# Fitting a nanobody to the strands of SSCRP

A glutamate juts from a strand of the SSCRP protein from leotiomyceta, beside a patch of phenylalanines, valines and isoleucine.

Target sequence: MKTFTITTSLALLVATISAAPSSKRQFDVSVTFNGADGASYFQAFPADDSVQPITNPLSVSSISSPGGGFCSFFGADGSETVVIGDETSIVAPPQVQVSGSCQTE

Starting nanobody: QVQLVESGGGLVQAGGSLRLSCVVSGSIASSYIMGWYRQAPGKQRELVAAIVGSGEAYYVDSVKGRFTISKDNAKKTVYLQMNSLKPEDTADYFCNLRQELGDEIKVWGQGTQVTVSS

Co-folded model of the target and the binder:
Amino acid sequence: MKTFTITTSLALLVATISAAPSSKRQFDVSVTFNGADGASYFQAFPADDSVQPITNPLSVSSISSPGGGFCSFFGADGSETVVIGDETSIVAPPQVQVSGSCQTE
Amino acid sequence: QVQLVESGGGLVQAGGSLRLSCVVSGSIASSYIMGWYRQAPGKQRELVAAIVGSGEAYYVDSVKGRFTISKDNAKKTVYLQMNSLKPEDTADYFCNLRQELGDEIKVWGQGTQVTVSS
Repeated sequence: MKTFTITTSLALLVATISAAPSSKRQFDVSVTFNGADGASYFQAFPADDSVQPITNPLSVSSISSPGGGFCSFFGADGSETVVIGDETSIVAPPQVQVSGSCQTE
Repeated sequence: QVQLVESGGGLVQAGGSLRLSCVVSGSIASSYIMGWYRQAPGKQRELVAAIVGSGEAYYVDSVKGRFTISKDNAKKTVYLQMNSLKPEDTADYFCNLRQELGDEIKVWGQGTQVTVSS
């Protein structure tokens, strides 16, 4: 028995998919990637632990999140960066980021 | 392929200490992030601490100063040293591995129970 389901409205879901509203899976964390001399870009990550490519070529020195999530990022030269909540984490050494994911806190 | 096995949980009085271990079997990439999560009854699983392949550690505010995540590359083991334990730390503790590249792999262990009595 087990597995109860996450309910969502509307499609009148069977027990296997409890119909959590798609908005829960589409909550986004708007992450800011900071480079040298004030350069920056941002990218939204759905808070569903899905991996998203990052294609911006800016060399990133730090990564900032507004909170609501726990995010992790991999850089082109092997950096591994974690940002928990409303924080900023250093990318050392500075480098281009190539993928990331976020999940709810 | 890759498997994680936690150990070290148990019953301890408030103020006590425990050390959890997570042994990794199988081949892992050079870039990875490992973490400890916990889940109390009726609550969602939450992050506790993370450590990256280079050794840098990250903590949630509720455990800073009390918990230390570390790793031993030779033993393919990640540790969570838990000091000054509180009843609020009672939970199932899970190890997690995330790897970059080609196919970002997410692996969970089976968990180890920590119970802190007052």

That glutamate, target Glu80, meets the binder's CDR1 and CDR2 loops, while CDR3 reaches target Phe74 and Asp49. Numbering is sequential along each chain, not by an antibody scheme. All structures and outcomes here come from computation, not experiment. Each design mutates the parent, meaning the best binder so far.

## S54P and R98F

Binder Ser54 hydrogen-bonds through its backbone to target Glu80, and Arg98 contacts target Asp49, Phe74 and Ser101. Are S54P and R98F worth keeping? No, predicted binding declines sharply. No reliable pose emerges. Proline lacks a backbone NH to donate, which may contribute.

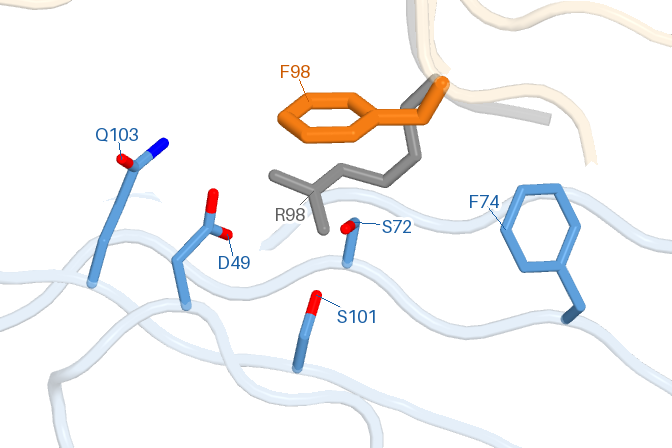
R98F laid onto the parent's pose, with the old side chain gray, the new one orange and target residues, including Asp49 and Phe74, blue. Each close-up shows one of several predicted models, with close polar atoms joined by dashes; a bond that most other predictions lack is treated as absent in the text.

## S31K, Y32N and Y58R

Binder Ser31 touches target Phe74 and Glu80, Tyr32's backbone bonds to that glutamate, and Tyr58 rests on target Val82. Is the S31K, Y32N, Y58R design worth synthesizing? No, it is predicted to bind worse. Its placement is too uncertain for contacts to explain why.

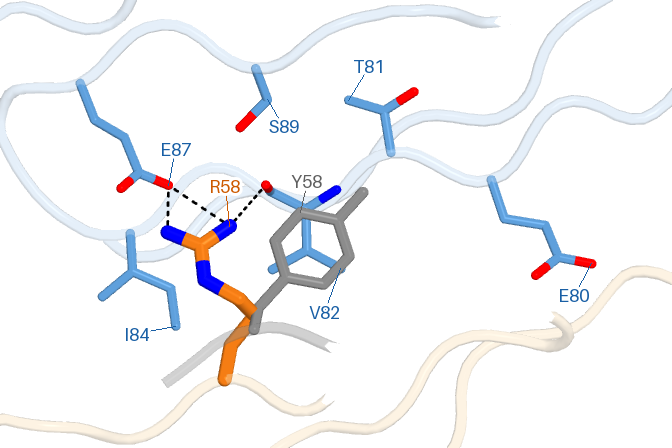
Y58R near target Val82, Ile84 and Glu87.

## G53Y, S54G and Y59F

The backbones of binder Gly53 and Ser54 bond to target Glu80, while Tyr59 grazes target Ile84. Do G53Y, S54G and Y59F reduce affinity? Yes, predicted affinity falls. Both backbone bonds disappear, although binder Ser31 gains a bond to the glutamate. A bulky ring may distort this turn.

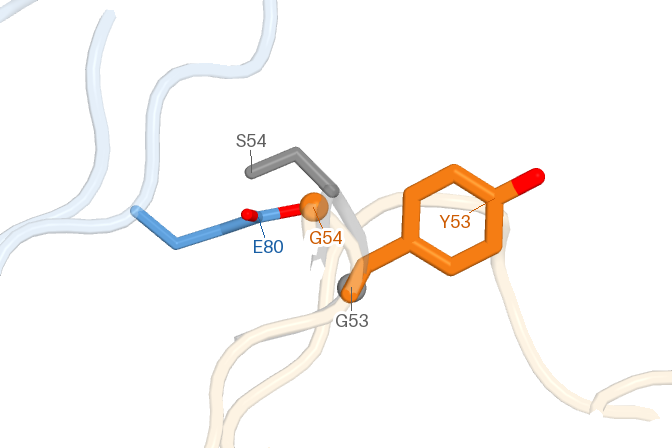
G53Y and S54G beside target Glu80.

## Y59L, R98K and K106Y

Binder Arg98 and Lys106 both form salt bridges with target Asp49, while Tyr59 skims target Ile84. Does the binder hold on more tightly with Y59L, R98K and K106Y? Seemingly not; its modelled grip loosens. The pose shifts, Lys98 keeps only its salt bridge, and Tyr106 merely leans on the aspartate. Losing a charge pair plausibly contributes.

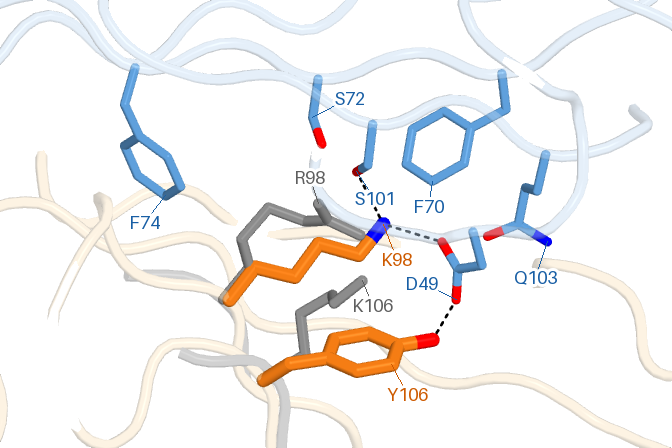
R98K and K106Y near target Asp49 and Phe74, with the parent laid onto the new pose.

## Y32N, V52F and E104D

Binder Tyr32 and Val52 contact target Glu80, and Glu104 touches target Val51. Which binds more tightly, the parent or the Y32N, V52F, E104D design? The parent, by a wide predicted margin. The design has no dependable pose, so crowding by Phe52 is only a guess.

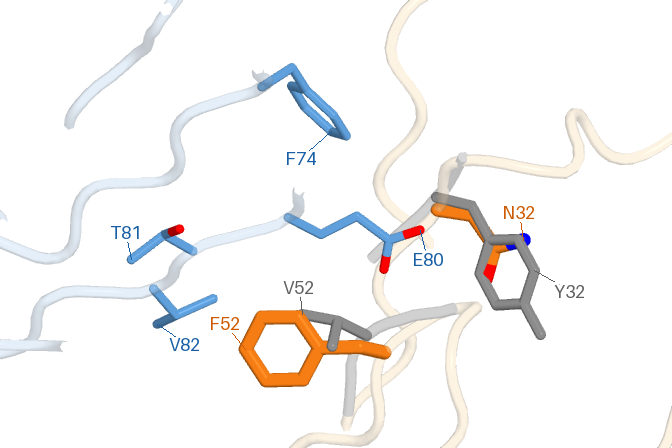
V52F and Y32N near target Phe74, Glu80 and Val82.

## S30A, V52S and Y58F

Binder Ser30 brushes target Glu80, Val52 packs against it, and Tyr58 meets target Val82. Would S30A, V52S and Y58F be worth adopting? No, computed binding declines. Ser52 adds a hydrogen bond to the glutamate and Phe58 reaches target Ile84, so the contacts leave the loss unexplained.

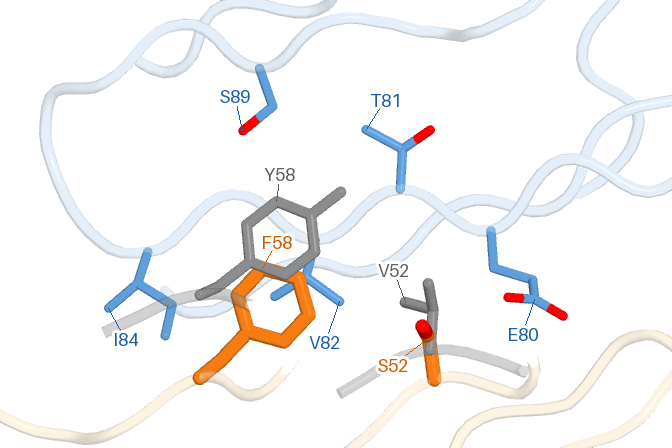
Y58F and V52S near target Glu80, Val82 and Ile84.

## Y32V and G53N

Binder Tyr32 and Gly53 both hold target Glu80 through their backbones. Is the Y32V, G53N design worth making for tighter binding? No, it is expected to bind worse. Both bonds survive and Asn53 adds another, so the contacts offer no clear cause.

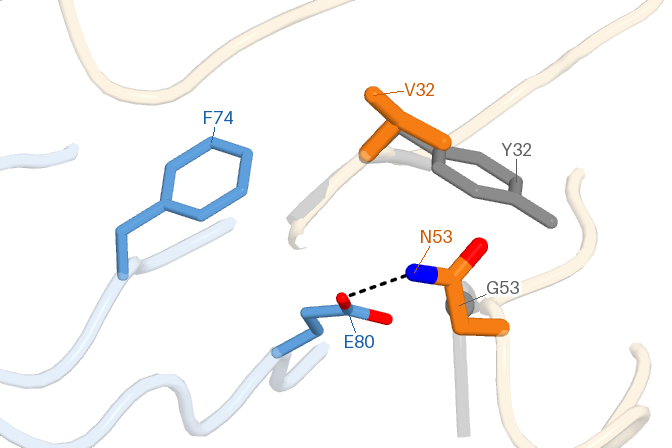
Y32V and G53N near target Phe74 and Glu80.

## S30D, S31I and Y59S

Binder Ser31 lies against target Phe74 and Glu80, while Ser30 and Tyr59 hardly reach the target. Do S30D, S31I and Y59S lower affinity? Yes, modelled affinity drops. The pose is uncertain, but Asp30 might repel the glutamate, or Ile31 might need too much room.

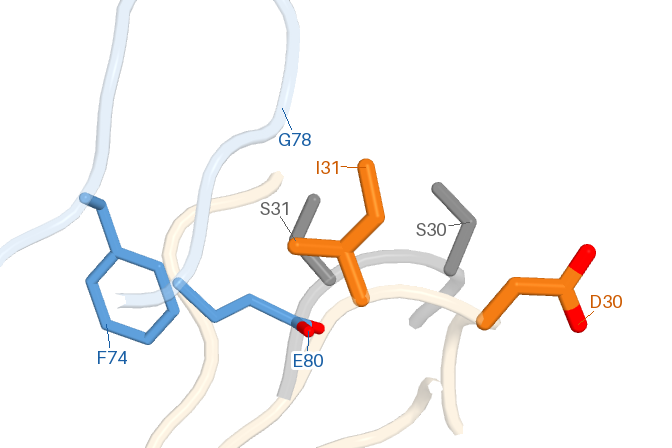
S31I and S30D near target Phe74, Gly78 and Glu80.

## Y32R, A50S and Y58H

Binder Tyr32 bonds to target Glu80, Tyr58 covers target Val82, and Ala50 has no consistent partner. Do Y32R, A50S and Y58H tighten the hold? Seemingly not; the predicted grip is far looser. Without a trustworthy pose, the cause stays open.

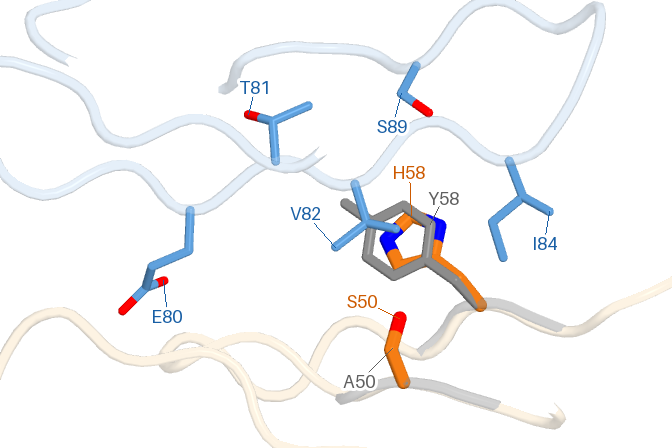
Y58H and A50S laid onto the parent's pose, near target Val82 and Ile84.

## Y32N, V52T and E100M

Binder Tyr32 and Val52 contact target Glu80, and Glu100 lies on target Phe74. Which binds more tightly, the parent or the Y32N, V52T, E100M design? The new design is predicted to, and it becomes the parent.

Asn32 and Thr52 preserve the glutamate contacts, while Met100 packs against target Phe74 and Ser99. Methionine probably suits an aromatic face better than a carboxylate does, though no mutation is tested alone.

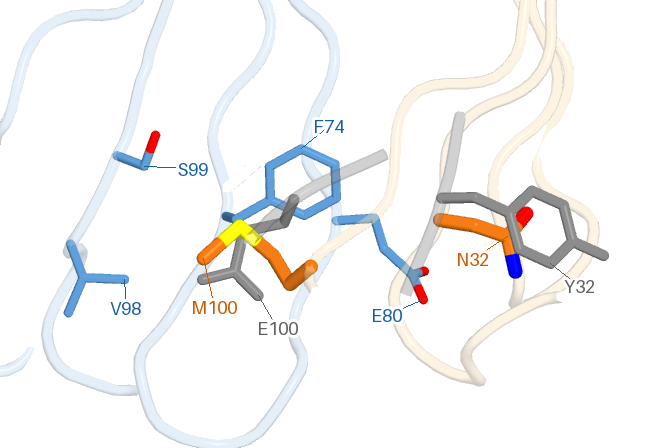
E100M and Y32N near target Phe74, Glu80 and Ser99.

## G53S, E56K and R98F

Binder Gly53 bonds to target Glu80, and Glu56 makes no lasting contact. Binder Arg98 pairs with target Asp49, bonds to Ser72 and Ser101, and touches Phe74. Are G53S, E56K and R98F worth keeping? Yes, predicted binding improves, and all three carry forward.

Ser53 adds a side-chain bond to the glutamate, although binder Ser54 loses its backbone bond. Phe98 nestles among target Val51, Ser72, Phe74 and Ser101, where nonpolar packing may repay the lost salt bridge. R98F fares badly alongside S54P, so its context appears to matter.

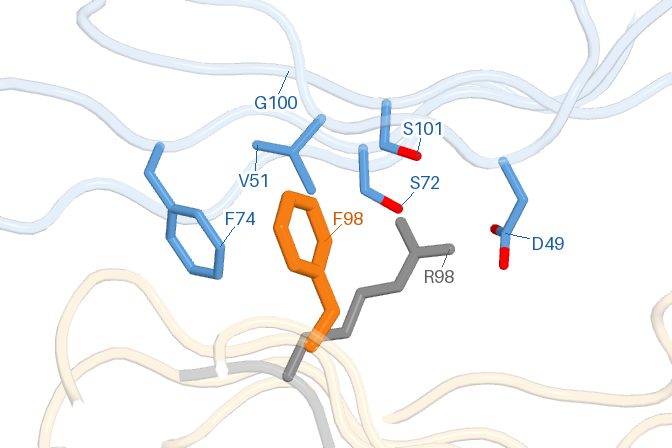
R98F among target Asp49, Val51, Ser72, Phe74 and Ser101.

## S31Y and Q99W

Binder Ser31 rests on target Phe74, which binder Gln99 only grazes. Is the S31Y, Q99W design worth synthesizing? No, it is predicted to bind far worse. No convincing pose remains, perhaps because two large rings overcrowd the phenylalanine.

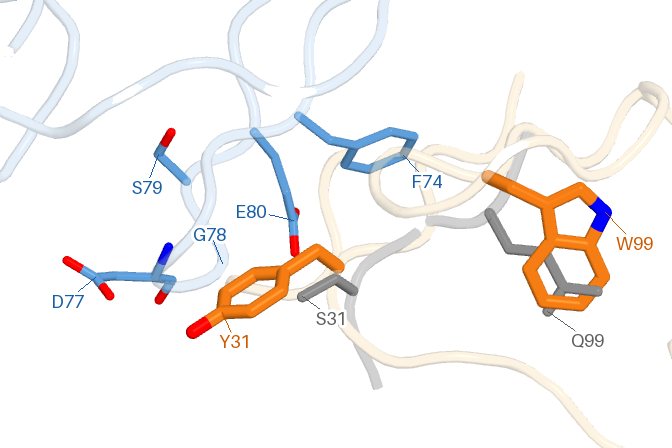
S31Y and Q99W laid onto the parent's pose, near target Phe74, Gly78 and Glu80.

## S53R, S54T and Y58L

Binder Ser53 holds target Glu80 by backbone and side chain, Ser54 just brushes it, and Tyr58 meets target Val82. Do S53R, S54T and Y58L reduce affinity? Yes, computed affinity falls steeply. Arg53 forms a salt bridge with the glutamate and Leu58 touches target Val82 and Ile84, attractive contacts that do not explain the decline.

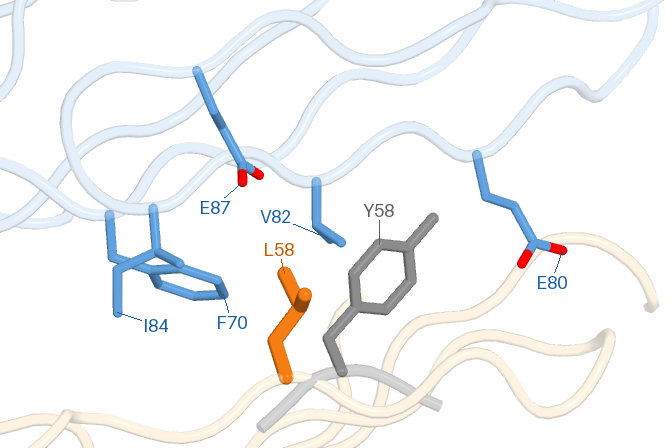
Y58L near target Phe70, Val82 and Ile84.

## S53T and Y58V

In the parent, Ser53 still bonds to target Glu80 and Tyr58 sits on target Val82. Does the binder hold on more tightly with S53T and Y58V? Seemingly yes; its modelled grip tightens, making this the parent.

Thr53 keeps both hydrogen bonds and adds packing, while Val58 touches target Phe70, Val82 and Ile84. Compact, branched side chains may seat more snugly on these strands, though their separate effects are unknown.

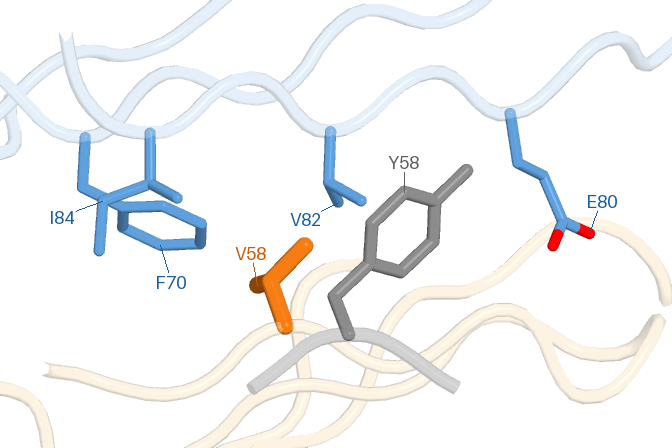
Y58V near target Phe70, Val82 and Ile84.

## T52N and Y59L

Binder Thr52 packs against target Glu80 and Val82, and Tyr59 skims target Ile84. Which binds more tightly, the parent or the T52N, Y59L design? The prediction strongly favors the parent. The binder shifts, Asn52 lands on target Phe70, and binder Asn32 loses its bond to the glutamate. A β-branched residue at 52 may help keep the loops aligned, but Y59L also appears in the earlier shifted design.

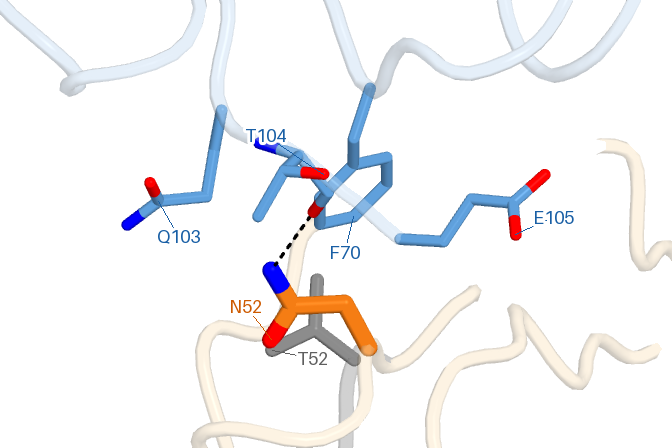
T52N near target Phe70 and Gln103, with the parent laid onto the new pose.

## T53G, F98R and M100E

Binder Thr53 grips target Glu80, while Phe98 and Met100 cover target Phe74. Would restoring the starting residues with T53G, F98R and M100E be worthwhile? No, predicted binding declines greatly. Arg98 regains its salt bridge to target Asp49 and Glu100 bonds to target Ser99, but Gly53 keeps only its backbone bond. The restored charges probably cannot replace the lost hydroxyl and nonpolar packing.

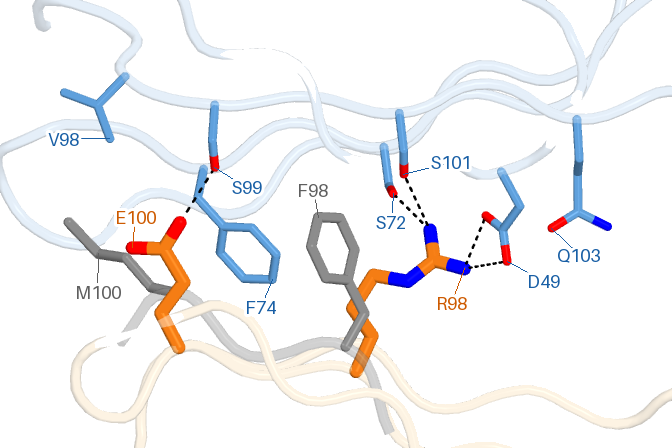
F98R and M100E near target Asp49, Phe74 and Ser99.

## What this target wants

The best design carries Y32N, V52T, G53T, E56K, Y58V, R98F and E100M, and is predicted to bind far better than the start.

Final sequence: QVQLVESGGGLVQAGGSLRLSCVVSGSIASSNIMGWYRQAPGKQRELVAAITTSGKAVYVDSVKGRFTISKDNAKKTVYLQMNSLKPEDTADYFCNLFQMLGDEIKVWGQGTQVTVSS

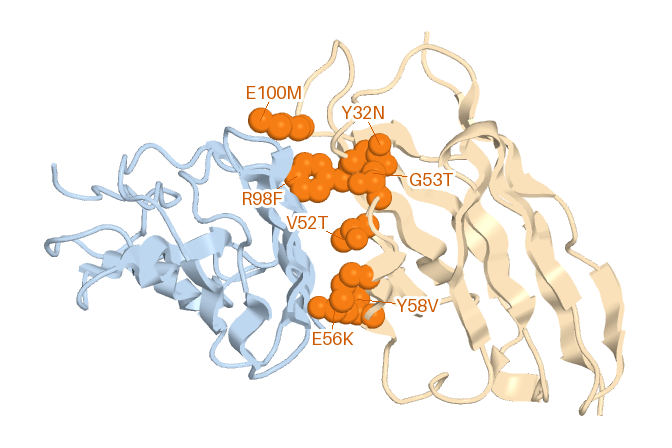
The final complex, with the target pale blue, the binder pale orange and side chains that differ from the start as orange spheres.

Because mutations come in groups, preferences at single positions are inferences. Around target Glu80, the predictions favor backbone hydrogen bonds from binder positions 32 and 53, a small hydroxyl side chain at 53, and threonine or valine at 52.

Over target Phe74, they favor nonpolar binder residues, with Phe98 and Met100 joining the unchanged Ile33. On the patch of target Phe70, Val82 and Ile84, they favor a compact valine at binder position 58, supported by Leu47 and Ala50. The best design also retains binder Lys106 against target Asp49 and binder Tyr37 against target Gln103.

The predictions disfavor designs with larger residues at binder position 31, bulky ones at 53, proline at 54, a replacement for Tyr59, or charges returned to 98 and 100. They tend to reward close fit, and an extra hydrogen bond or salt bridge is no guarantee of better predicted binding.